# Substitutions in a minibinder against an anti-sigma factor antagonist

The target was an anti-sigma factor antagonist from Bacteroidota, represented by this sequence: MAFEQHISELSGFPCFSWSGNLLEKNQINETLLKAEHYAAEGKTKWMFNLTALQHLNSSGLNALIQLLTKARNAGGEAVLFGLNTRTREILTMTKLVSIFKVVDCAEDAVEFLNSN

The starting design was an 80-residue minibinder: SKTELLIRIYQYIFEAAEEFEEKYEEKIENGESDDKREIYDMVLDEMDLEEYAKNFDSPESRKLFKELAIILLDFFFGNN

The predicted pose of the binder on its target:
Amino acid sequence: MAFEQHISELSGFPCFSWSGNLLEKNQINETLLKAEHYAAEGKTKWMFNLTALQHLNSSGLNALIQLLTKARNAGGEAVLFGLNTRTREILTMTKLVSIFKVVDCAEDAVEFLNSN
Amino acid sequence: SKTELLIRIYQYIFEAAEEFEEKYEEKIENGESDDKREIYDMVLDEMDLEEYAKNFDSPESRKLFKELAIILLDFFFGNN
Repeated sequence: MAFEQHISELSGFPCFSWSGNLLEKNQINETLLKAEHYAAEGKTKWMFNLTALQHLNSSGLNALIQLLTKARNAGGEAVLFGLNTRTREILTMTKLVSIFKVVDCAEDAVEFLNSN
Repeated sequence: SKTELLIRIYQYIFEAAEEFEEKYEEKIENGESDDKREIYDMVLDEMDLEEYAKNFDSPESRKLFKELAIILLDFFFGNN
């Protein structure tokens, strides 16, 4: 399944929805550019909807960390939701859940970002 | 901070993972074994994770780097 990105806004927060297979760093180049654009506008609280993401390899995980680091460097926050079992497992095993805020659904993500 | 340390640790882990993947794919292409776990072990033996670990000052951070590197490499390459 080919990787696709869809960008929306939920309650004023950019929401990056990914689908398919994230296997190479260059697949998120458009996401990176859009995130930089949002940061320049002062929008630094981002949502990542991974509900339709099928596979994530080491390069894809690296790409995700780059995006979350970019949010933090801009003084903002990133929240992930819709993780499948494999993705949740690697984030837990690698202690990356201590860096990334993970919630179950979009509503919880909005509540977290409004409170933080 | 602990978050800054972990982010820096992952910067080096992904550098090691890139080197690992290159060596792994080369051995696959060369037909060095039919057993992917054997290829994983061969590449891991060729890697110098201790040299990567020297980028960190404390024994605790070096241990954490090596521990997380092995978890990540095994997760993505260990049973493919």

The site was largely helical. The binder's first helix lay against target residues including Leu61, Ile65, Leu96 and Ile99, while its fourth covered Ile90, Met93 and their neighbours, with Arg86 nearby. All structures and outcomes were computed, and none was confirmed by experiment. Each trial altered the best design so far, the incumbent, and was compared with it.

## Trial 1: Phe14Leu and Phe75Leu

The binder's Phe14 rested on target Ser58, Leu61, Asn62 and Ile65, and its Phe75 on Arg86, Glu89, Ile90 and Met93. Replacing both with leucine gave a predicted loss. Leu14 no longer reached Leu61 or Ile65, and Leu75 kept only Met93, adding a backbone hydrogen bond to Arg86. The smaller side chains probably covered too little nonpolar surface.

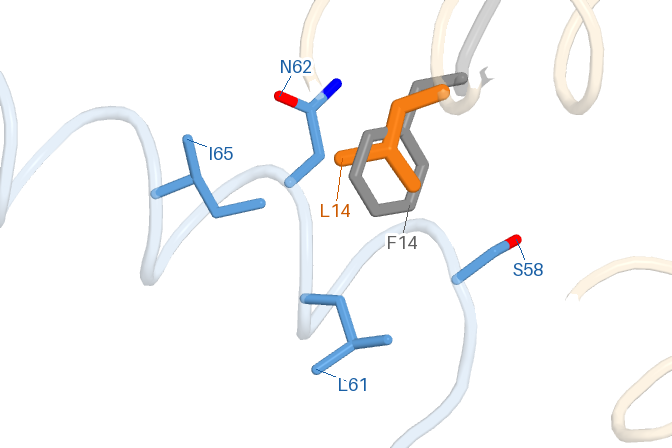
Phe14Leu beside Ser58, Leu61, Asn62 and Ile65, with the old side chain gray, the new one orange and target residues blue. Here and below, any dashes link polar atoms that lie close in one sampled model; the text counts only contacts that most of the models share.

## Trial 2: Tyr10Phe and Phe75Asp

Tyr10 touched target Ile65, Thr94 and Leu96 and hydrogen-bonded to the Thr94 backbone, while Phe75 lay across Ile90 and its neighbours. The outcome was a predicted loss. Phe10 kept the packing without the hydrogen bond, and Asp75 traded its packing for a salt bridge with Arg86. An exposed ion pair may have been poor compensation, although either substitution could have been responsible.

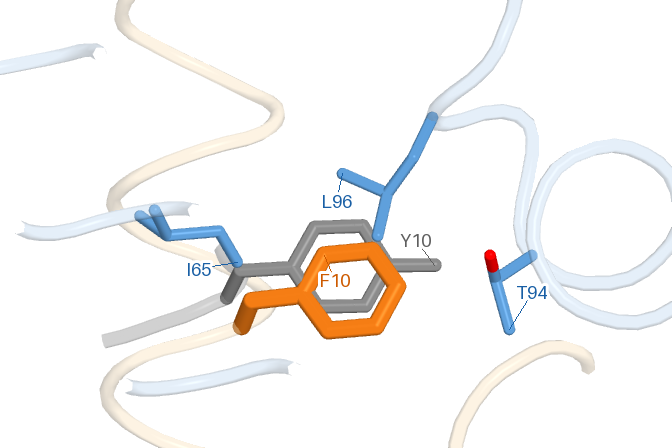
Tyr10Phe with target Ile65, Thr94 and Leu96.

## Trial 3: Leu6Ser and Phe14Leu

Leu6 sat against target Lys95 and Ile99, and Phe14 against the helix bearing Leu61. A large predicted loss followed. The binder could not be placed with confidence, perhaps because hydrophobic support had shrunk at two points along its first helix.

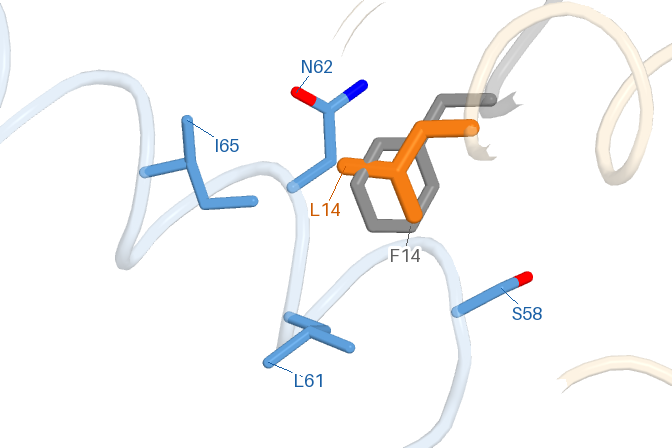
Phe14Leu near target Ser58, Leu61, Asn62 and Ile65.

## Trial 4: Thr3Ala

Thr3, near the start of the first helix, touched target Arg72 and Ile99. Alanine brought a predicted gain, and this design became the incumbent. Ala3 retained Ile99, while the binder's Ile7 gained contact with target Thr69. A smaller residue that favours helices may have let this end settle more snugly.

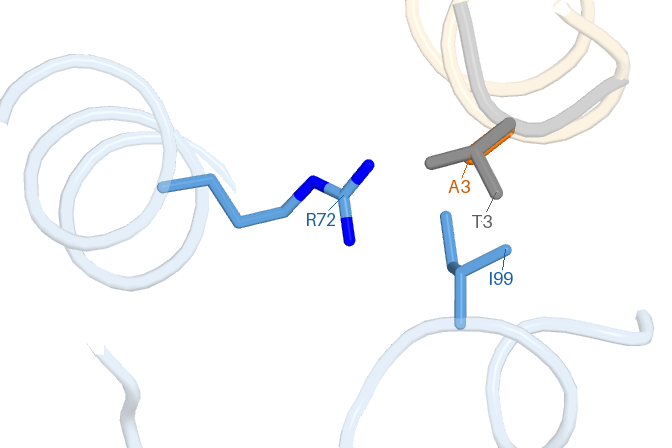
Thr3Ala beside target Arg72 and Ile99.

## Trial 5: Ile7Ser and Glu18Thr

Ile7 now leaned on target Thr69 and Ile99, whereas Glu18 only grazed Asn62. The pair produced a large predicted loss. Neither new residue held a lasting contact, and the binder's Leu6 left target Lys95. Removing the hydrophobic isoleucine was the likelier cause, though it was not tested alone.

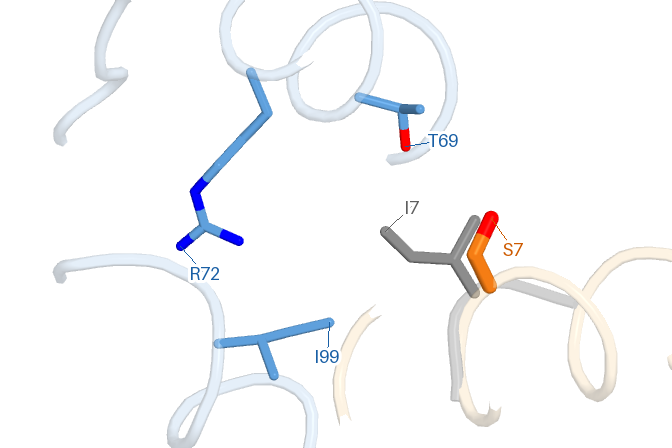
Ile7Ser with target Thr69, Arg72 and Ile99.

## Trial 6: Phe14Leu and Ile71Leu

Phe14 covered target Leu61, Asn62 and Ile65, and Ile71, on the fourth helix, met Met93. The predicted loss was large. No reliable arrangement of the complex emerged. Leu14 had now featured in three losses, suggesting that the ring mattered, but always alongside another substitution.

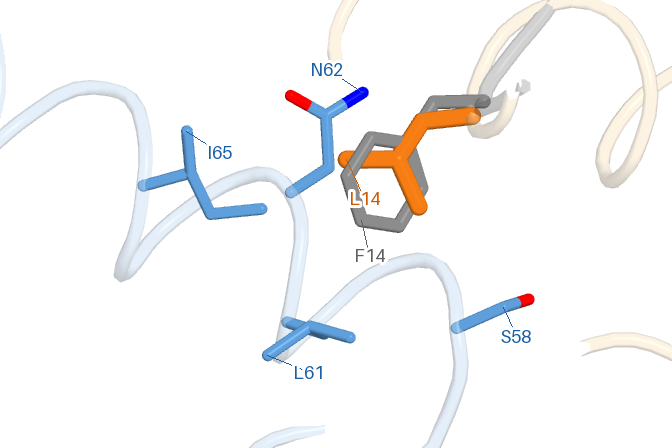
Phe14Leu facing target Ser58, Leu61, Asn62 and Ile65.

## Trial 7: Glu4Asp and Tyr10Met

Glu4 had no stable partner, while Tyr10 lay on target Thr94 and Leu96, hydrogen-bonding to the former's backbone. Together the substitutions yielded a predicted gain and were carried forward. Asp4 brushed Arg72, Met10 kept both packing partners, and the binder's Leu6 reached target Leu96. Flexible methionine may have fitted better than a rigid ring, or the acid may have helped. In this setting the hydrogen bond was dispensable.

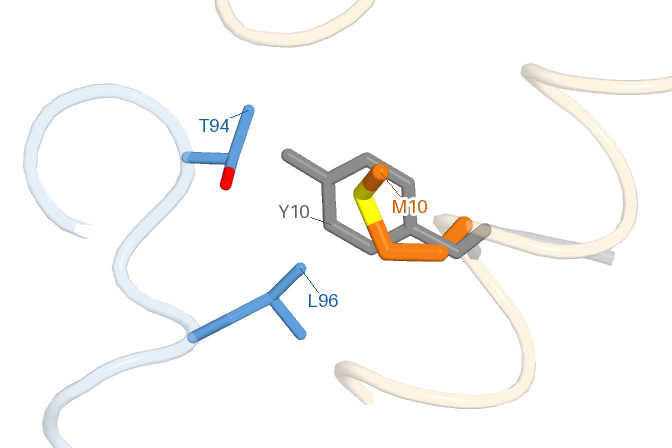
Tyr10Met against target Thr94 and Leu96.

## Trial 8: Phe75Tyr and Phe77Gln

Phe75 contacted target Arg86, Glu89 and Ile90, with a backbone hydrogen bond to Arg86, and Phe77 just reached Ser58. This combination incurred a large predicted loss. Tyr75 gave up Glu89 and the hydrogen bond, and Gln77 found no regular partner. The added hydroxyl may have shifted the ring, or Phe77 may have been supporting the binder's fold.

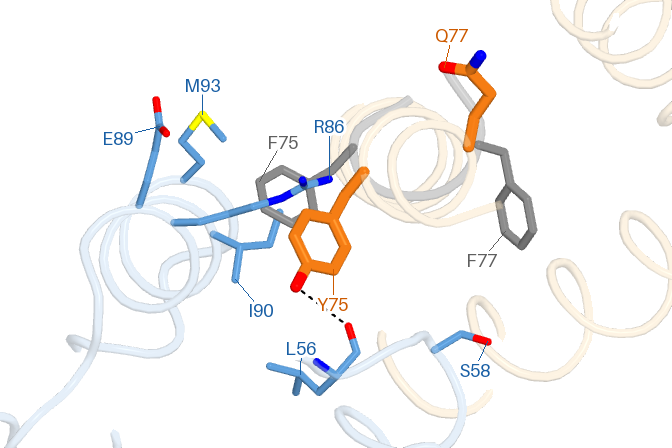
Phe75Tyr and Phe77Gln with target Leu56, Ser58, Arg86, Glu89, Ile90 and Met93.

## Trial 9: Lys2Tyr

Lys2 made no persistent contact with the target. Tyrosine in its place caused a large predicted loss. The ring skimmed target Lys95 and Ser98, while on the fourth helix Leu72 gained Thr94, Phe75 lost Glu89 and Phe76 lost Ile90. Bulk at the edge may have nudged the whole binder out of position.

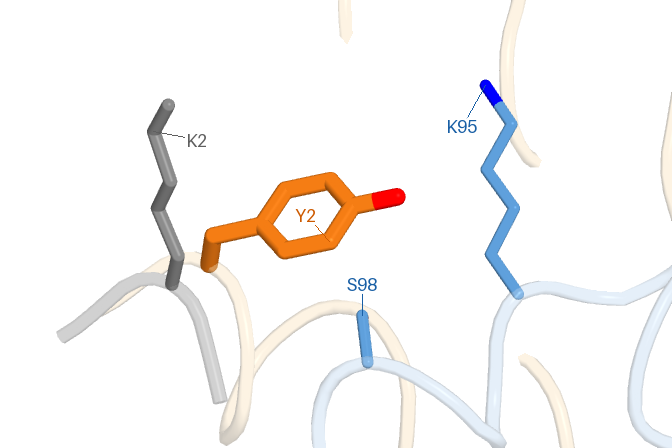
Lys2Tyr near target Lys95 and Ser98.

## Trial 10: Leu64Phe

Leu64, on the fourth helix, rested against target Lys95. Enlarging it led to a large predicted loss. Phe64 still met Lys95, but the binder's Met10 moved from target Leu96 to Ile65, and Leu72 and Phe75 picked up Thr94 and Met93, respectively. The ring probably displaced a better packing arrangement.

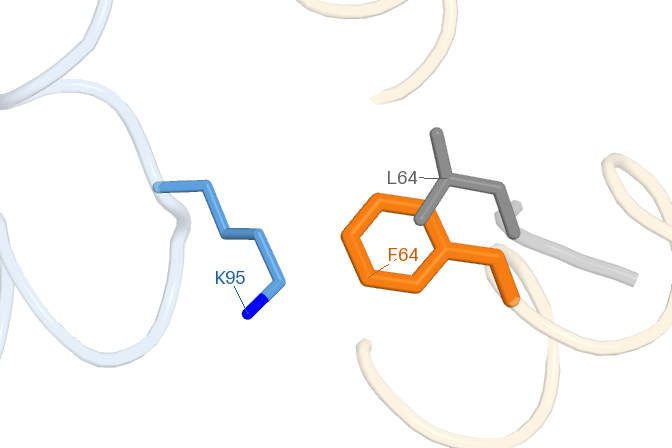
Leu64Phe beside target Lys95.

## Trial 11: Phe76Leu and Phe77Met

Phe76 spanned target Asn57, Ser58, Leu61 and Ile90, with Phe77 at the fringe near Ser58. Removing both rings resulted in a large predicted loss. Leu76 kept only Leu61 and formed a backbone hydrogen bond to Arg86, Met77 held no lasting contact, and the first helix rearranged its contacts. Leucine was probably too small to bridge the target surfaces that Phe76 had joined.

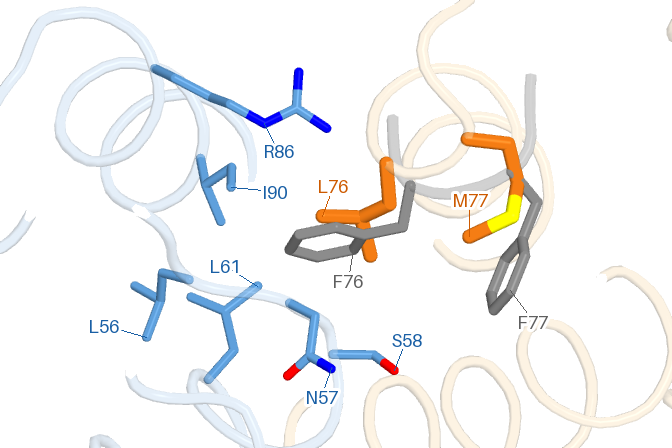
Phe76Leu and Phe77Met with target Leu56, Asn57, Ser58, Leu61, Arg86 and Ile90.

## Trial 12: Lys23Ile and Ile70His

Neither Lys23, on the first helix, nor Ile70, on the fourth, consistently touched the target. The substitutions gave a predicted gain and passed into the incumbent. The new residues also lacked regular target partners, so the contacts did not explain the result.

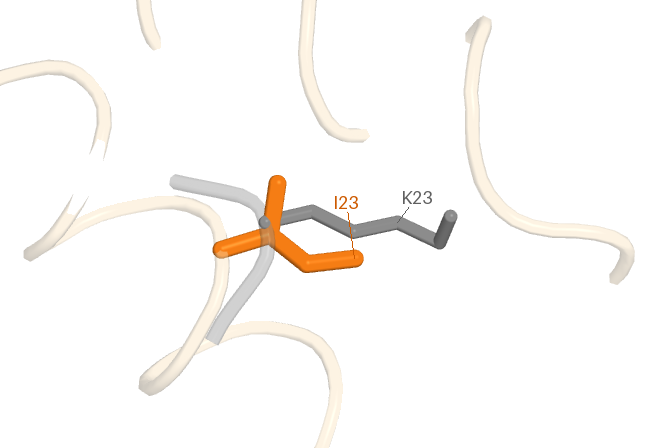
Lys23Ile, with no target residue close enough to be drawn.

## Trial 13: Phe14Tyr and Glu21Gln

Phe14 sat on target Leu61, Asn62 and Ile65, and Glu21 lightly touched Asn57, Ser58 and Ser59. There was a large predicted loss. Tyr14 left Leu61 and Ile65 for the more polar Lys25, Ser58 and Ser59, keeping Asn62, while Gln21 grazed only Ser58. The hydroxyl may have drawn the ring off its hydrophobic seat, although losing a charge could also have mattered.

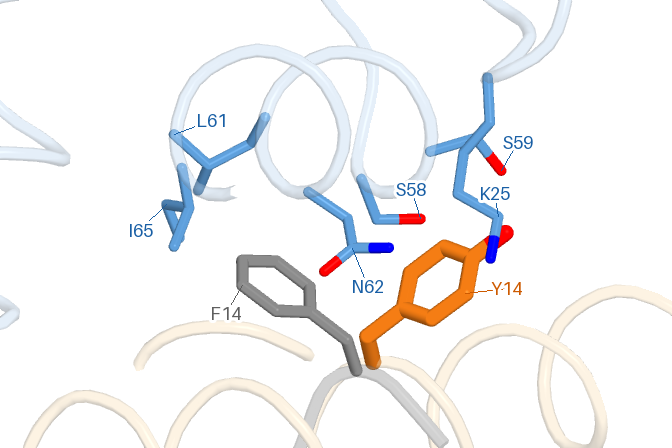
Phe14Tyr among target Lys25, Ser58, Ser59, Leu61, Asn62 and Ile65.

## Trial 14: Phe77Arg

Phe77 had only a glancing contact with target Ser58. Arginine there produced a large predicted loss. Arg77 had no stable partner, and the binder's Phe75 gained target Met93. These small changes explained little, but since glutamine and methionine had also accompanied losses, the ring may have served a structural role within the binder.

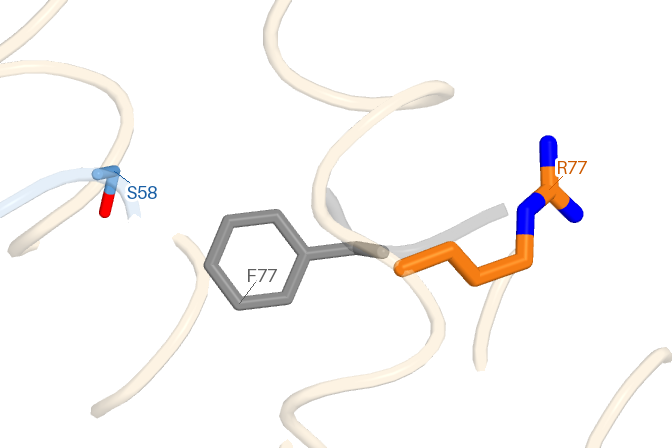
Phe77Arg near target Ser58.

## Trial 15: Met10Leu and Phe76His

Met10 lay on target Thr94 and Leu96, and Phe76 on Asn57, Ser58, Leu61 and Ile90. A large loss was predicted. Leu10 kept methionine's partners, although the binder's Leu6 lost Leu96, and His76 retained only Asn57. The polar imidazole was probably a poor match for Leu61 and Ile90, but its effect was not isolated.

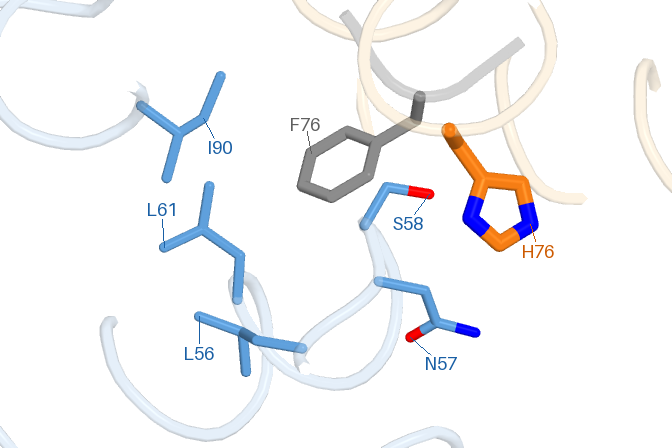
Phe76His with target Leu56, Asn57, Ser58, Leu61 and Ile90.

## Trial 16: Ile7Leu and Met10Ser

Ile7 touched target Thr69, Arg72 and Ile99, beside Met10 on Thr94 and Leu96. This pair registered a predicted loss. Leu7 exchanged Thr69 for Phe100, while Ser10 merely brushed Ile65. Serine probably left the surface around Leu96 underfilled.

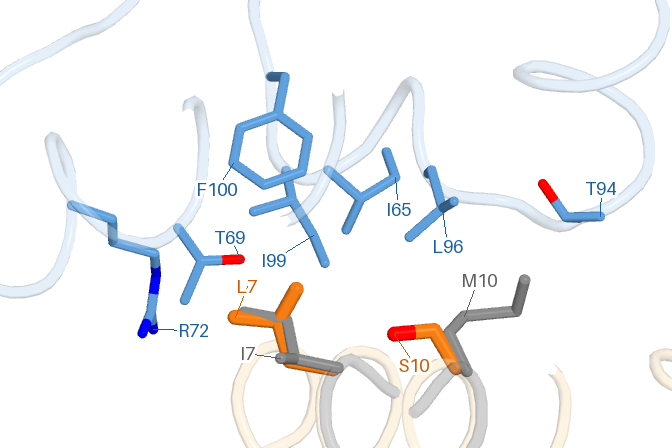
Ile7Leu and Met10Ser with target Ile65, Thr69, Arg72, Thr94, Leu96, Ile99 and Phe100.

## Trial 17: Ala3Asn and Leu6Pro

Ala3 met target Ile99, and Leu6 met Lys95, Leu96 and Ile99. The result was a large predicted loss. Asn3 made no lasting contact, Pro6 kept only Ile99, and the binder's Ile7 left target Thr69. Proline lacks the amide hydrogen used in helical bonding and may have distorted this turn.

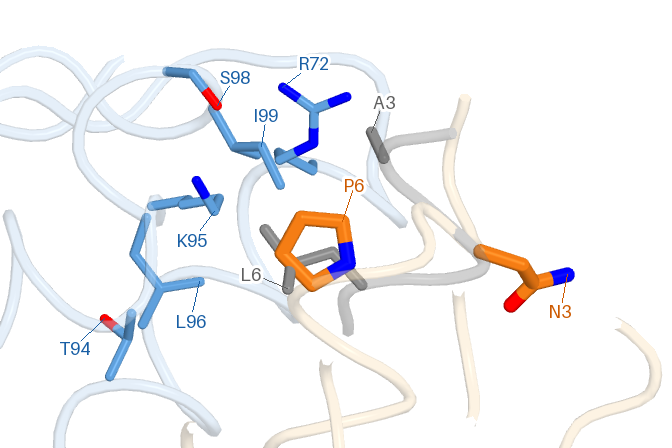
Leu6Pro and Ala3Asn with target Arg72, Thr94, Lys95, Leu96, Ser98 and Ile99.

## Trial 18: Ala3Asp and Phe14Gly

Ala3 rested on target Ile99, and Phe14 on Leu61, Asn62 and Ile65. These substitutions brought a large predicted loss. Asp3 formed a salt bridge with Arg72, and the binder's Gln11 and Glu18 hydrogen-bonded to target Thr69 and Asn62, respectively. However, Gly14 scarcely reached Asn62, and Ile7 lost Thr69. The polar additions apparently could not offset the missing packing and glycine's tendency to loosen helices.

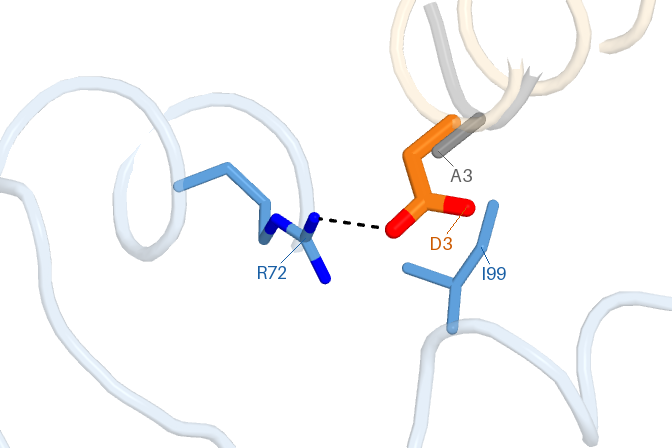
Ala3Asp beside target Arg72 and Ile99.

## Trial 19: Ala3Thr and Met10Tyr

Ala3, on target Ile99, and Met10, on Thr94 and Leu96, reverted to their starting identities. The reversal carried a large predicted loss. Thr3 regained Arg72 and Tyr10 its hydrogen bond to the Thr94 backbone, but Leu6 lost Leu96 and Ile7 lost Thr69. Those were the contacts gained in trials 7 and 4, suggesting that alanine and methionine helped by letting their neighbours pack.

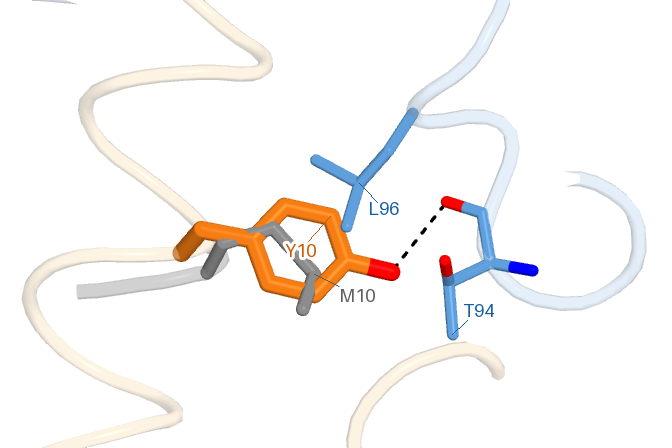
Met10Tyr against target Thr94 and Leu96.

## The final design and what the target favours

The best design was the incumbent from trial 12, carrying Thr3Ala, Glu4Asp, Tyr10Met, Lys23Ile and Ile70His: SKADLLIRIMQYIFEAAEEFEEIYEEKIENGESDDKREIYDMVLDEMDLEEYAKNFDSPESRKLFKELAHILLDFFFGNN

It showed a large predicted gain over the start, with a confidently modelled interface that included salt bridges from the binder's Asp4 to target Arg72 and from Glu18 to target Lys25.

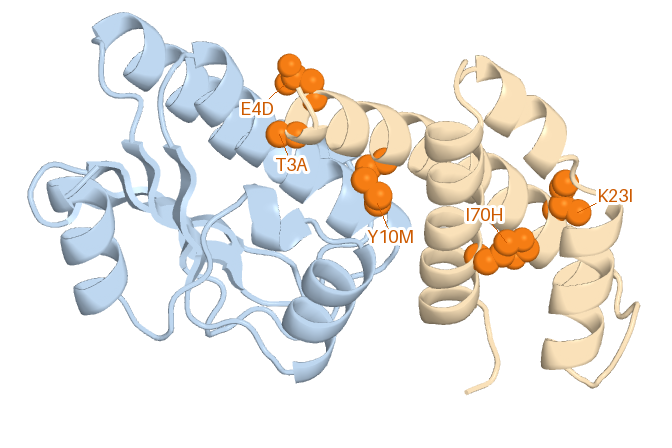
The final complex, with the target pale blue, the binder pale orange and side chains that differ from the start shown as orange spheres.

The predictions favoured hydrophobic side chains of well-matched size, although paired substitutions left many individual preferences uncertain. On the binder's first helix, this meant a small alanine at position 3 against target Ile99, aliphatic Leu6 and Ile7 around that same residue, flexible Met10 on Thr94 and Leu96, and Phe14 on Leu61 and Ile65. On the fourth, the favoured design placed Leu68 on target Thr94, Ile71 on Met93, and Phe75 and Phe76 around Ile90, and it kept Phe77 despite little direct contact.

The predictions argued against aromatic bulk at binder positions 2 and 64, proline or glycine in the first helix, and smaller or more polar replacements for these phenylalanines. Acidic residues fitted at the rim, but designs that gave up hydrophobic packing for new salt bridges or hydrogen bonds were predicted to fare worse.